Researcher: The target is an acetyltransferase from an unclassified Rogerhendrixvirus, possibly just one domain of it. Its site combines a helix, a strand and loops, with exposed hydrophobic side chains bordered by charged ones.

The target sequence is: MSEWVDNYEHRVDPNRSPRALELLELLEYEYIGMYGEPDPDPDGGLQRAYGAHGDTVLALYRKKAVGIAGVVLEELNGRKVATLHRMFVIYPMRGRGIASGLLRECEIGAKGLGAKALYLETGVTQTSAIALYRSHGYQPVDPFGFYADQPTSIFLGKAL

The starting minibinder, 64 residues long, is: MDSKKGYEIITKELKKLIKNSKSPEKILKAMLGFDPPPKDITPEEADELIDAYLKVMRKAKKER

The two are predicted to dock like this:
Amino acid sequence: MSEWVDNYEHRVDPNRSPRALELLELLEYEYIGMYGEPDPDPDGGLQRAYGAHGDTVLALYRKKAVGIAGVVLEELNGRKVATLHRMFVIYPMRGRGIASGLLRECEIGAKGLGAKALYLETGVTQTSAIALYRSHGYQPVDPFGFYADQPTSIFLGKAL
Amino acid sequence: MDSKKGYEIITKELKKLIKNSKSPEKILKAMLGFDPPPKDITPEEADELIDAYLKVMRKAKKER
Repeated sequence: MSEWVDNYEHRVDPNRSPRALELLELLEYEYIGMYGEPDPDPDGGLQRAYGAHGDTVLALYRKKAVGIAGVVLEELNGRKVATLHRMFVIYPMRGRGIASGLLRECEIGAKGLGAKALYLETGVTQTSAIALYRSHGYQPVDPFGFYADQPTSIFLGKAL
Repeated sequence: MDSKKGYEIITKELKKLIKNSKSPEKILKAMLGFDPPPKDITPEEADELIDAYLKVMRKAKKER
């Protein structure tokens, strides 16, 4: 667990919270720098990650939002599951266990919404993210969603 | 460069910049010499790093 995080705030409205909106804009800036264009997936954002359909989580350090992630309820093959979106920690706070804490809090949020598993997609070049998920018990799963046919994507999942 | 010795040298220079400089751009440039950023910093140094990062990123976003 990260000694730097004072609190993980759940049920944040990602469409209205100034702190959430800023972190998502910073992630978008980094994404464009990495891939040359915005994420084309219309469902890849956190727009639905609140209320009865999801949970957006902020990691707070001394009342500053330093990390974000969210989960969205889905149904895959007749099963209630969740998908993880927009995992992001601001650069100066990386390497301090904050992403691990966000992942654990997102698992809690997804389970509280009734999801039986948490799934995610990431790029094959995201080696730090892949290592994080694998160290938390995530395993390869069949492709799903917008990037299902892309050879540059990896799909991971964990039963909750 | 030996990664551990190089890490220690860069960490000392970053802490010196935080203490003596209020230039967010210089602090961010020094910080980008790490992957990941240094762990052995005080809460006050972390505050300065966060503030410097946000100032630079907000400026870069406006200019885009």

Modeller: All structures and binding outcomes here are computer predictions, not measurements. Each mutant edits the best binder so far, the reference, and is compared with it.

Researcher: Binder loop residue D35 only grazes target Y91. Is D35P a predicted gain, loss or neutral for binding?

Modeller: A gain, and it becomes the reference. P35 makes a backbone hydrogen bond to target Y91, while binder I10 and L32 reach target Y91 and M34, respectively. Proline probably steadies the loop in a useful shape.

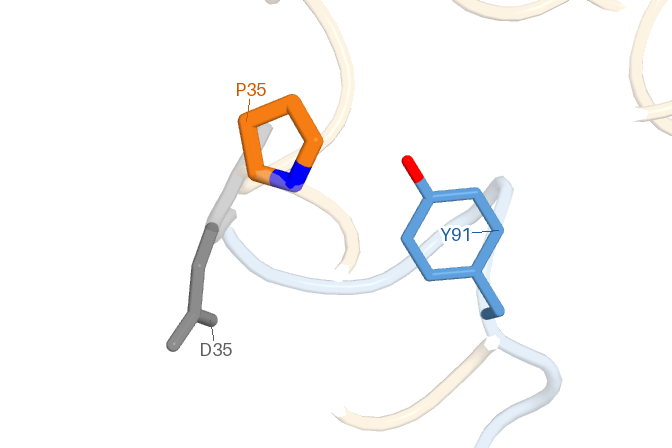
D35P beside target Y91, with the old side chain gray, the new one orange and target residues blue. Each close-up shows one of several predicted models, with close polar atoms joined by dashes; the text counts only contacts that most of the models share.

Researcher: Binder P37 rests on target Y91, P92 and R94, and binder Y53, in helix 3, on target L26, I90, Y91 and P92. Tell me whether P37D+Y53W affects binding.

Modeller: It seems to: predicted binding weakens greatly. No reliable bound arrangement emerges, so contacts cannot explain the loss, and neither edit can be singled out.

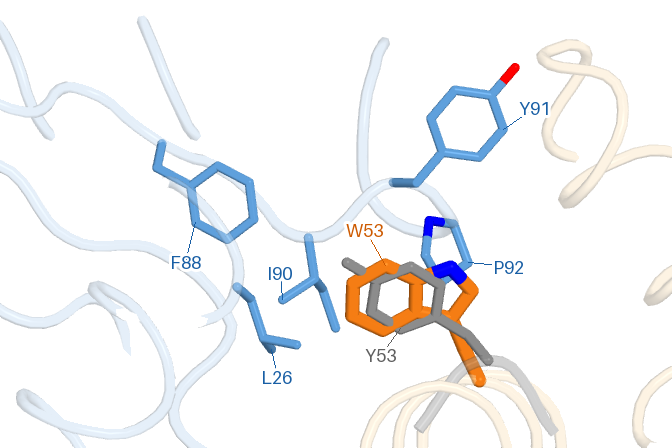
Y53W among target L26, F88, I90, Y91 and P92.

Researcher: In binder helix 2, L28 lies against target Y29 and E30. Is binding enhanced by L28M?

Modeller: Yes, greatly enhanced in the prediction, and the edit is kept. M28 holds both contacts and adds target L26. Its longer, flexible side chain may fit the target helix more closely.

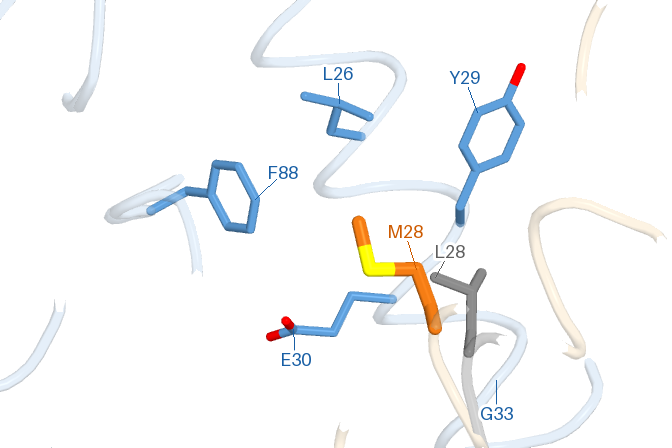
L28M with target L26, Y29, E30, G33 and F88.

Researcher: Binder P24 touches target Y29, and binder F34 target Y91. Binder I41 skims target W4 and R96, while binder P43 hydrogen-bonds through the backbone to target Y61. How would you label P24I+F34L+I41L+P43H?

Modeller: A predicted gain, and all four carry forward. I24 covers target Y29 and I32, L34 stays on target Y91, and L41 settles against target R96. H43 meets target W4 and Y61, hydrogen-bonding to the latter. Broader packing probably outweighs a few lost contacts, including binder M28 with target L26, but the credit cannot be divided.

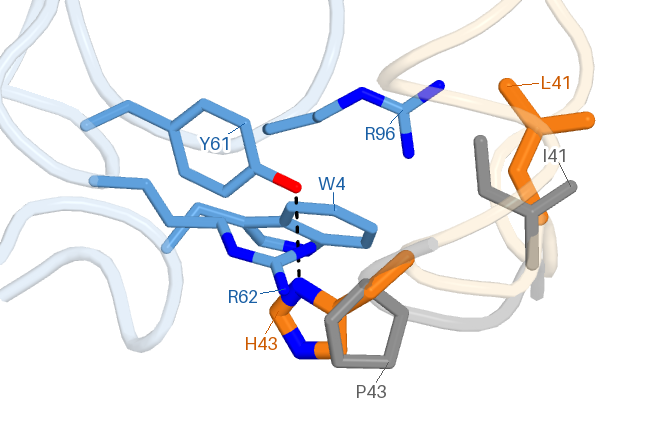
P43H and I41L near target W4, Y61, R62 and R96.

Researcher: Binder I18 has no lasting target contact, A46 touches target W4, Y53 occupies its hydrophobic patch, and A60 brushes target Y29. Does I18A+A46V+Y53W+A60L affect binding?

Modeller: It seems to: modelled binding weakens. V46 adds target M93, W53 keeps the tyrosine's partners and L60 leans on target Y29, but salt bridges to target E25 and E28 disappear. A18 remains off the interface and might loosen the binder's own fold. The cause is unresolved.

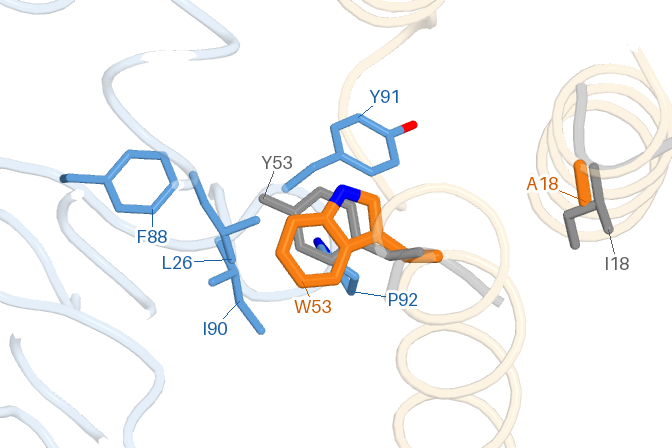
Y53W and I18A, with target L26, F88, I90, Y91 and P92.

Researcher: Binder H43 and D47 hydrogen-bond to target Y61, and D47 pairs with target R62. Binder Y53 fills its patch, and binder K61 contacts target E25 and Y29. Does H43E+D47E+Y53M+K61F enhance binding?

Modeller: No, it is predicted to be sharply diminished. The binder shifts, with E43 pairing with target K63 and E47 touching target K64. M53 retains only target P92, and F61 meets target L26 and Y29 without the salt bridge. Losing several anchors together probably explains it.

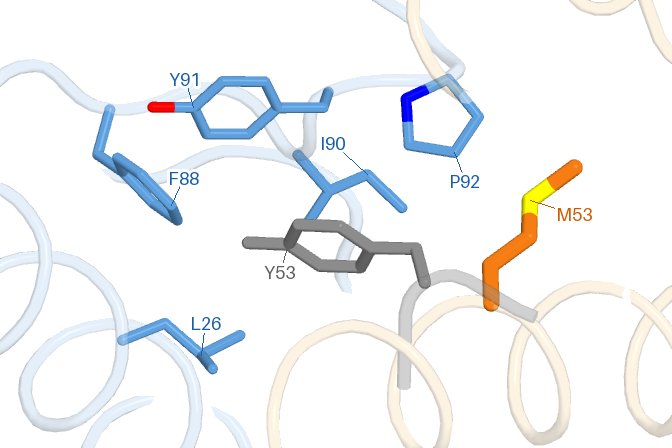
Y53M among target L26, F88, I90, Y91 and P92.

Researcher: Binder loop residue L34 sits against target Y91. Label L34W as gain, loss or neutral.

Modeller: A large predicted loss. W34 still touches target Y91, but binder I24 and L32 lose target I32 and G33. The bulky ring may nudge helix 2 out of place.

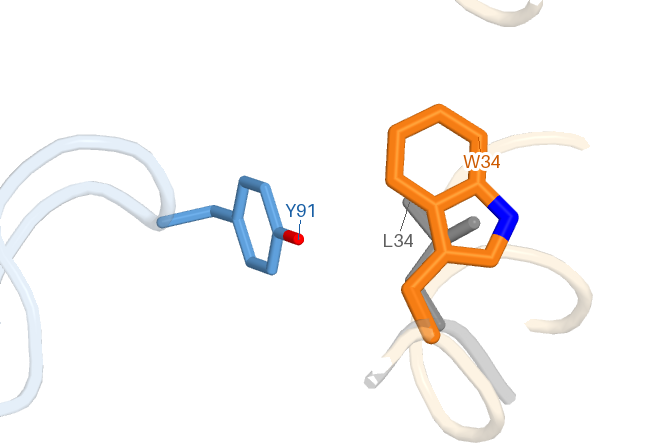
L34W beside target Y91.

Researcher: The binder's own E25, in helix 2, lightly touches target I32, G33 and G36. Tell me whether E25A affects binding.

Modeller: It seems to: computed binding weakens. A25 only grazes target I32, binder K29 loses target G33, and binder R64 loses target E28 and Y29. A longer side chain may help seat this edge.

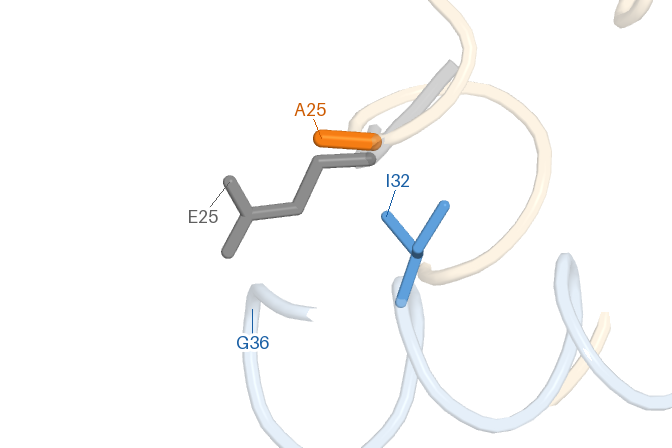
E25A near target I32 and G36.

Researcher: With binder E25 at that edge and L34 on target Y91, is binding enhanced by E25Y+L34Y?

Modeller: No, greatly diminished in the prediction. Y25 meets target Y29 and I32, and Y34 keeps target Y91. Binder I24 and L32 lose the same contacts as with L34W, which casts suspicion on the ring at 34.

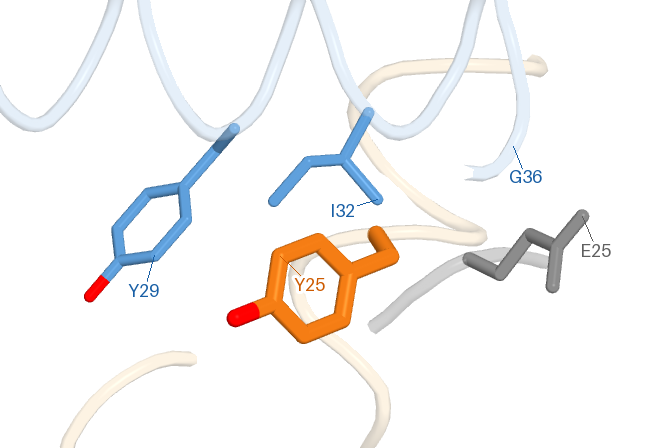
E25Y with target Y29, I32 and G36.

Researcher: Binder L34 touches target Y91, P38 has a backbone hydrogen bond to target R96, D47 holds target Y61 and R62, and L54 skims target E22 and L26. Is L34E+P38R+D47E+L54W a gain, loss or neutral?

Modeller: A large predicted loss. The binder moves: E34 leaves target Y91, R38 scarcely reaches target R96, and E47 keeps the salt bridge but loses the hydrogen bond. W54 gains target E22, L23, L26 and A65, apparently too little to offset the disruption.

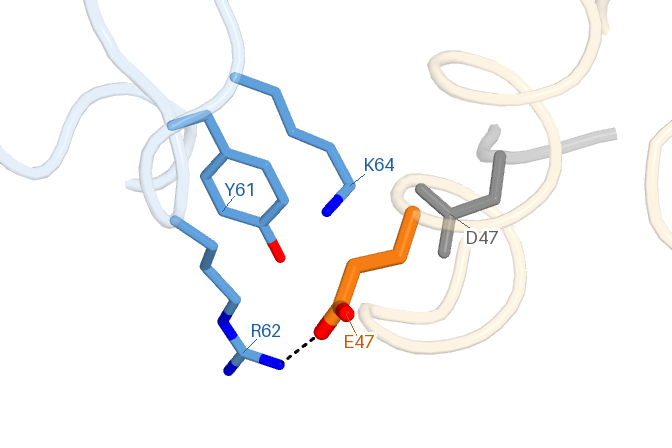
D47E beside target Y61, R62 and K64.

Researcher: Binder M31 contacts target Y91, and binder I50 nestles among target Y61, I90, P92 and M93. Does M31A+I50N affect binding?

Modeller: It seems to: predicted binding falls steeply. A31 has no stable target contact, and N50 keeps only target M93. Both edits remove hydrophobic surface from the interface, so either could be responsible.

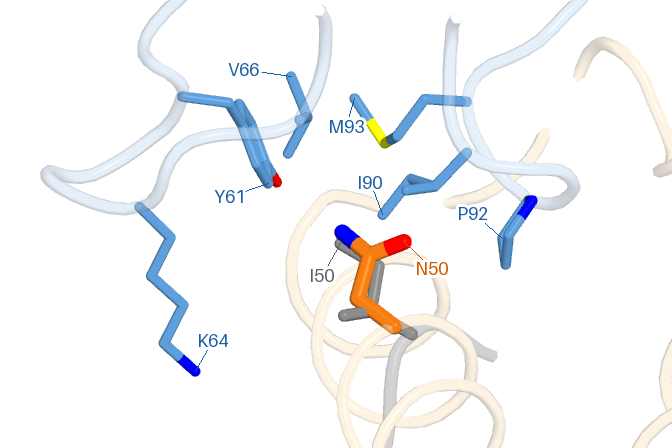
I50N among target Y61, K64, V66, I90, P92 and M93.

Researcher: Binder I24 covers target Y29 and I32, L41 target R96, H43 target W4 and Y61, and L49 target P92. Is binding enhanced by I24W+L41Q+H43Y+L49F?

Modeller: No, it is expected to be much diminished. W24 loses target I32, Q41 hydrogen-bonds to target R96, Y43 keeps both partners and F49 adds target Y91. Binder K39 and I50 lose target R96 and P92, respectively, so the larger rings may displace their neighbours.

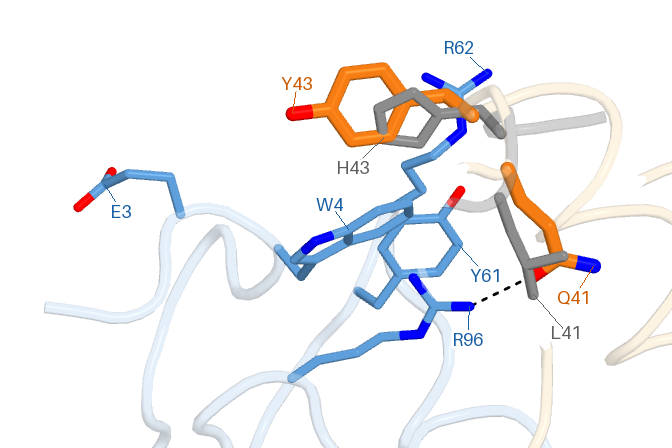
H43Y and L41Q near target E3, W4, Y61, R62 and R96.

Researcher: Binder L34 and L41 rest on target Y91 and R96, D47 holds target Y61 and R62, and M57 lies on target L26 and Y29. How would you label L34A+L41M+D47T+M57Y?

Modeller: A large computed loss. A34 still reaches target Y91, and Y57 adds target E22 and E25, but M41 and T47 make only glancing contacts. Losing the aspartate's salt bridge and hydrogen bond plausibly contributes, though no edit is isolated.

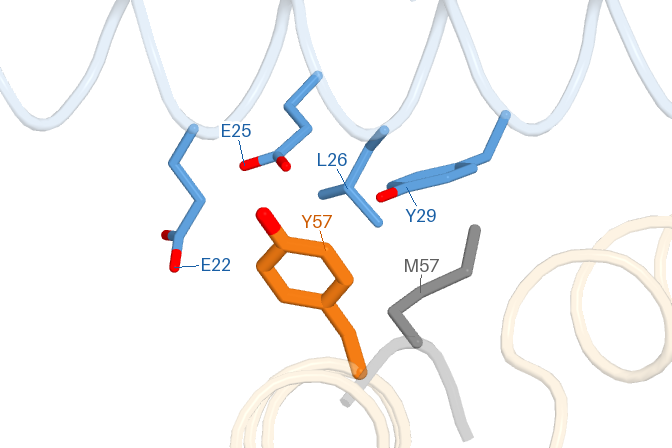
M57Y with target E22, E25, L26 and Y29.

Researcher: Binder K61, late in helix 3, forms a salt bridge with target E25 and touches target Y29. Tell me whether K61R affects binding.

Modeller: It doesn't appear to in the prediction, so the reference stands. R61 keeps both partners and adds a hydrogen bond to target Y29. Either positive side chain seems to serve.

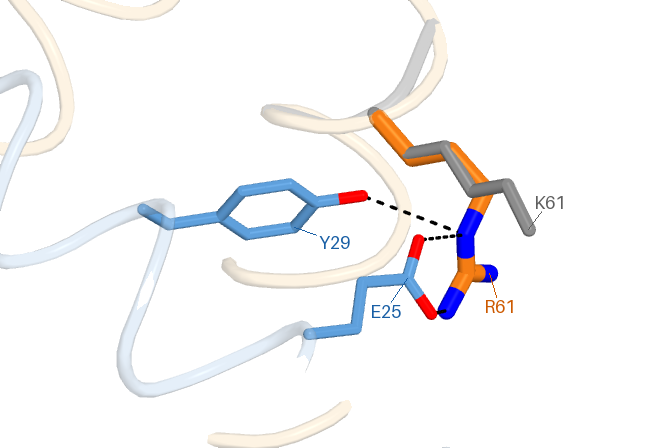
K61R beside target E25 and Y29.

Researcher: Binder E25 still brushes target I32, G33 and G36. Is binding enhanced by E25Y alone?

Modeller: No, predicted binding is essentially unaltered, and the edit is not kept. Y25 sits more firmly on all three, while binder K29 loses target G33, perhaps an even trade. This points to L34Y as the main problem in the earlier pair.

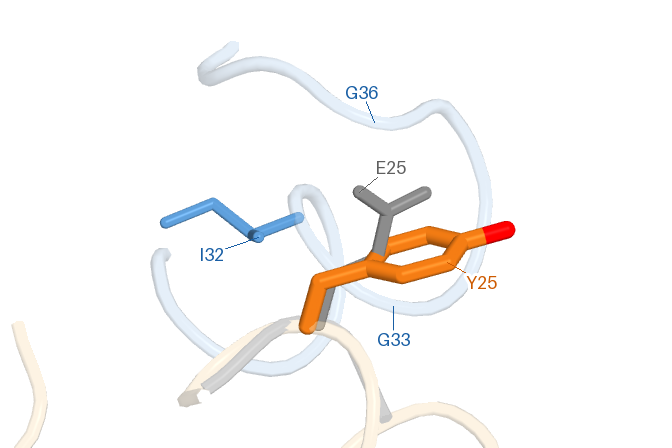
E25Y with target I32, G33 and G36.

Researcher: Binder A46 touches target W4, and binder K61 target E25 and Y29. Label A46V+K61R as gain, loss or neutral.

Modeller: A predicted gain, making this the reference. V46 spans target W4 and Y61, R61 again hydrogen-bonds to target Y29, and binder H43, D47 and I50 gain contacts. Since K61R alone is neutral, valine probably helps by filling a small gap, possibly in concert with arginine. The earlier losing mutant with A46V carries three other edits that could mask this.

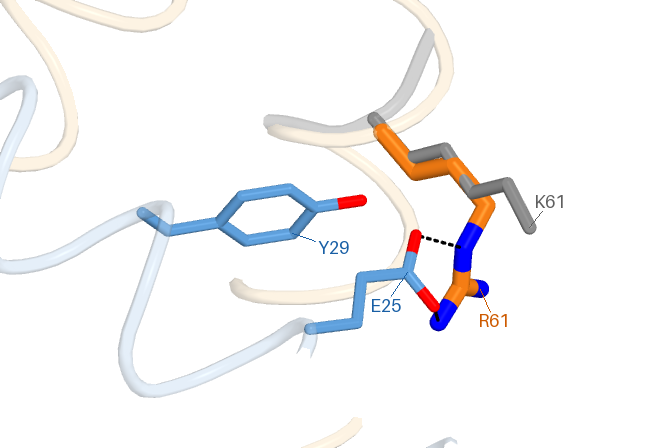
K61R with target E25 and Y29.

Researcher: Binder M28 lies on target Y29 and E30, while binder K62 has no regular target partner. Does M28Q+K62D affect binding?

Modeller: It seems to: modelled binding weakens. Q28 keeps both contacts and D62 makes none, but helix 2 loses contacts with target I32 and G33. Glutamine may be too polar here, or aspartate may destabilize helix 3.

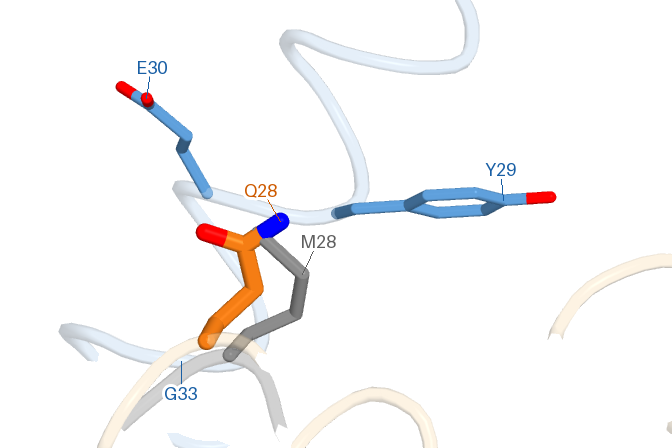
M28Q beside target Y29, E30 and G33.

Researcher: Which design is best overall?

Modeller: The one carrying P24I+L28M+F34L+D35P+I41L+P43H+A46V+K61R. It is predicted to bind far better than the start, with a confidently modelled interface.

Its sequence is: MDSKKGYEIITKELKKLIKNSKSIEKIMKAMLGLPPPPKDLTHEEVDELIDAYLKVMRKARKER

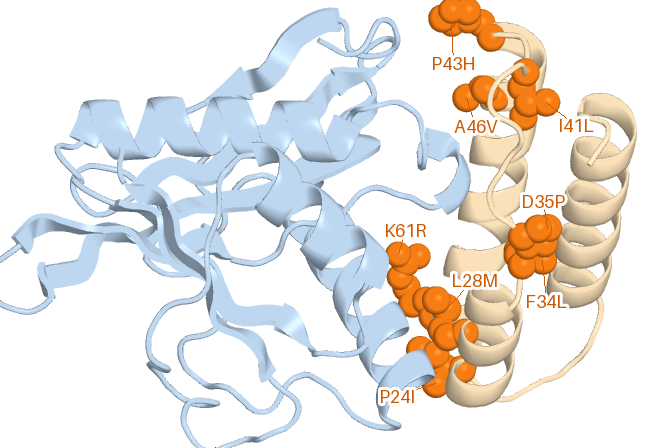
The final complex, with the target pale blue, the binder pale orange and side chains that differ from the start as orange spheres.

Researcher: What does this target want from a binder?

Modeller: The predictions favor hydrophobic cover over the target loop from I90 to M93, supplied by binder M31, L34, P37, I50 and Y53, with proline at 35 supporting a backbone hydrogen bond. Along the target helix around Y29, they favor methionine at binder position 28. Isoleucine at binder 24, leucine at 41, and histidine at 43 and valine at 46 facing target W4 and Y61 also fit, though their support comes from combined edits. At the rim, the best design pairs binder D47 with target R62, and a positive residue at binder 61 with target E25.

They disfavor tryptophan, and probably tyrosine, at binder 34, as well as alanine at binder 25. Combined edits also argue against shrinking the central hydrophobic residues or making them polar. Extra contacts from a large ring are no assurance of better predicted binding, especially when neighbouring contacts are lost.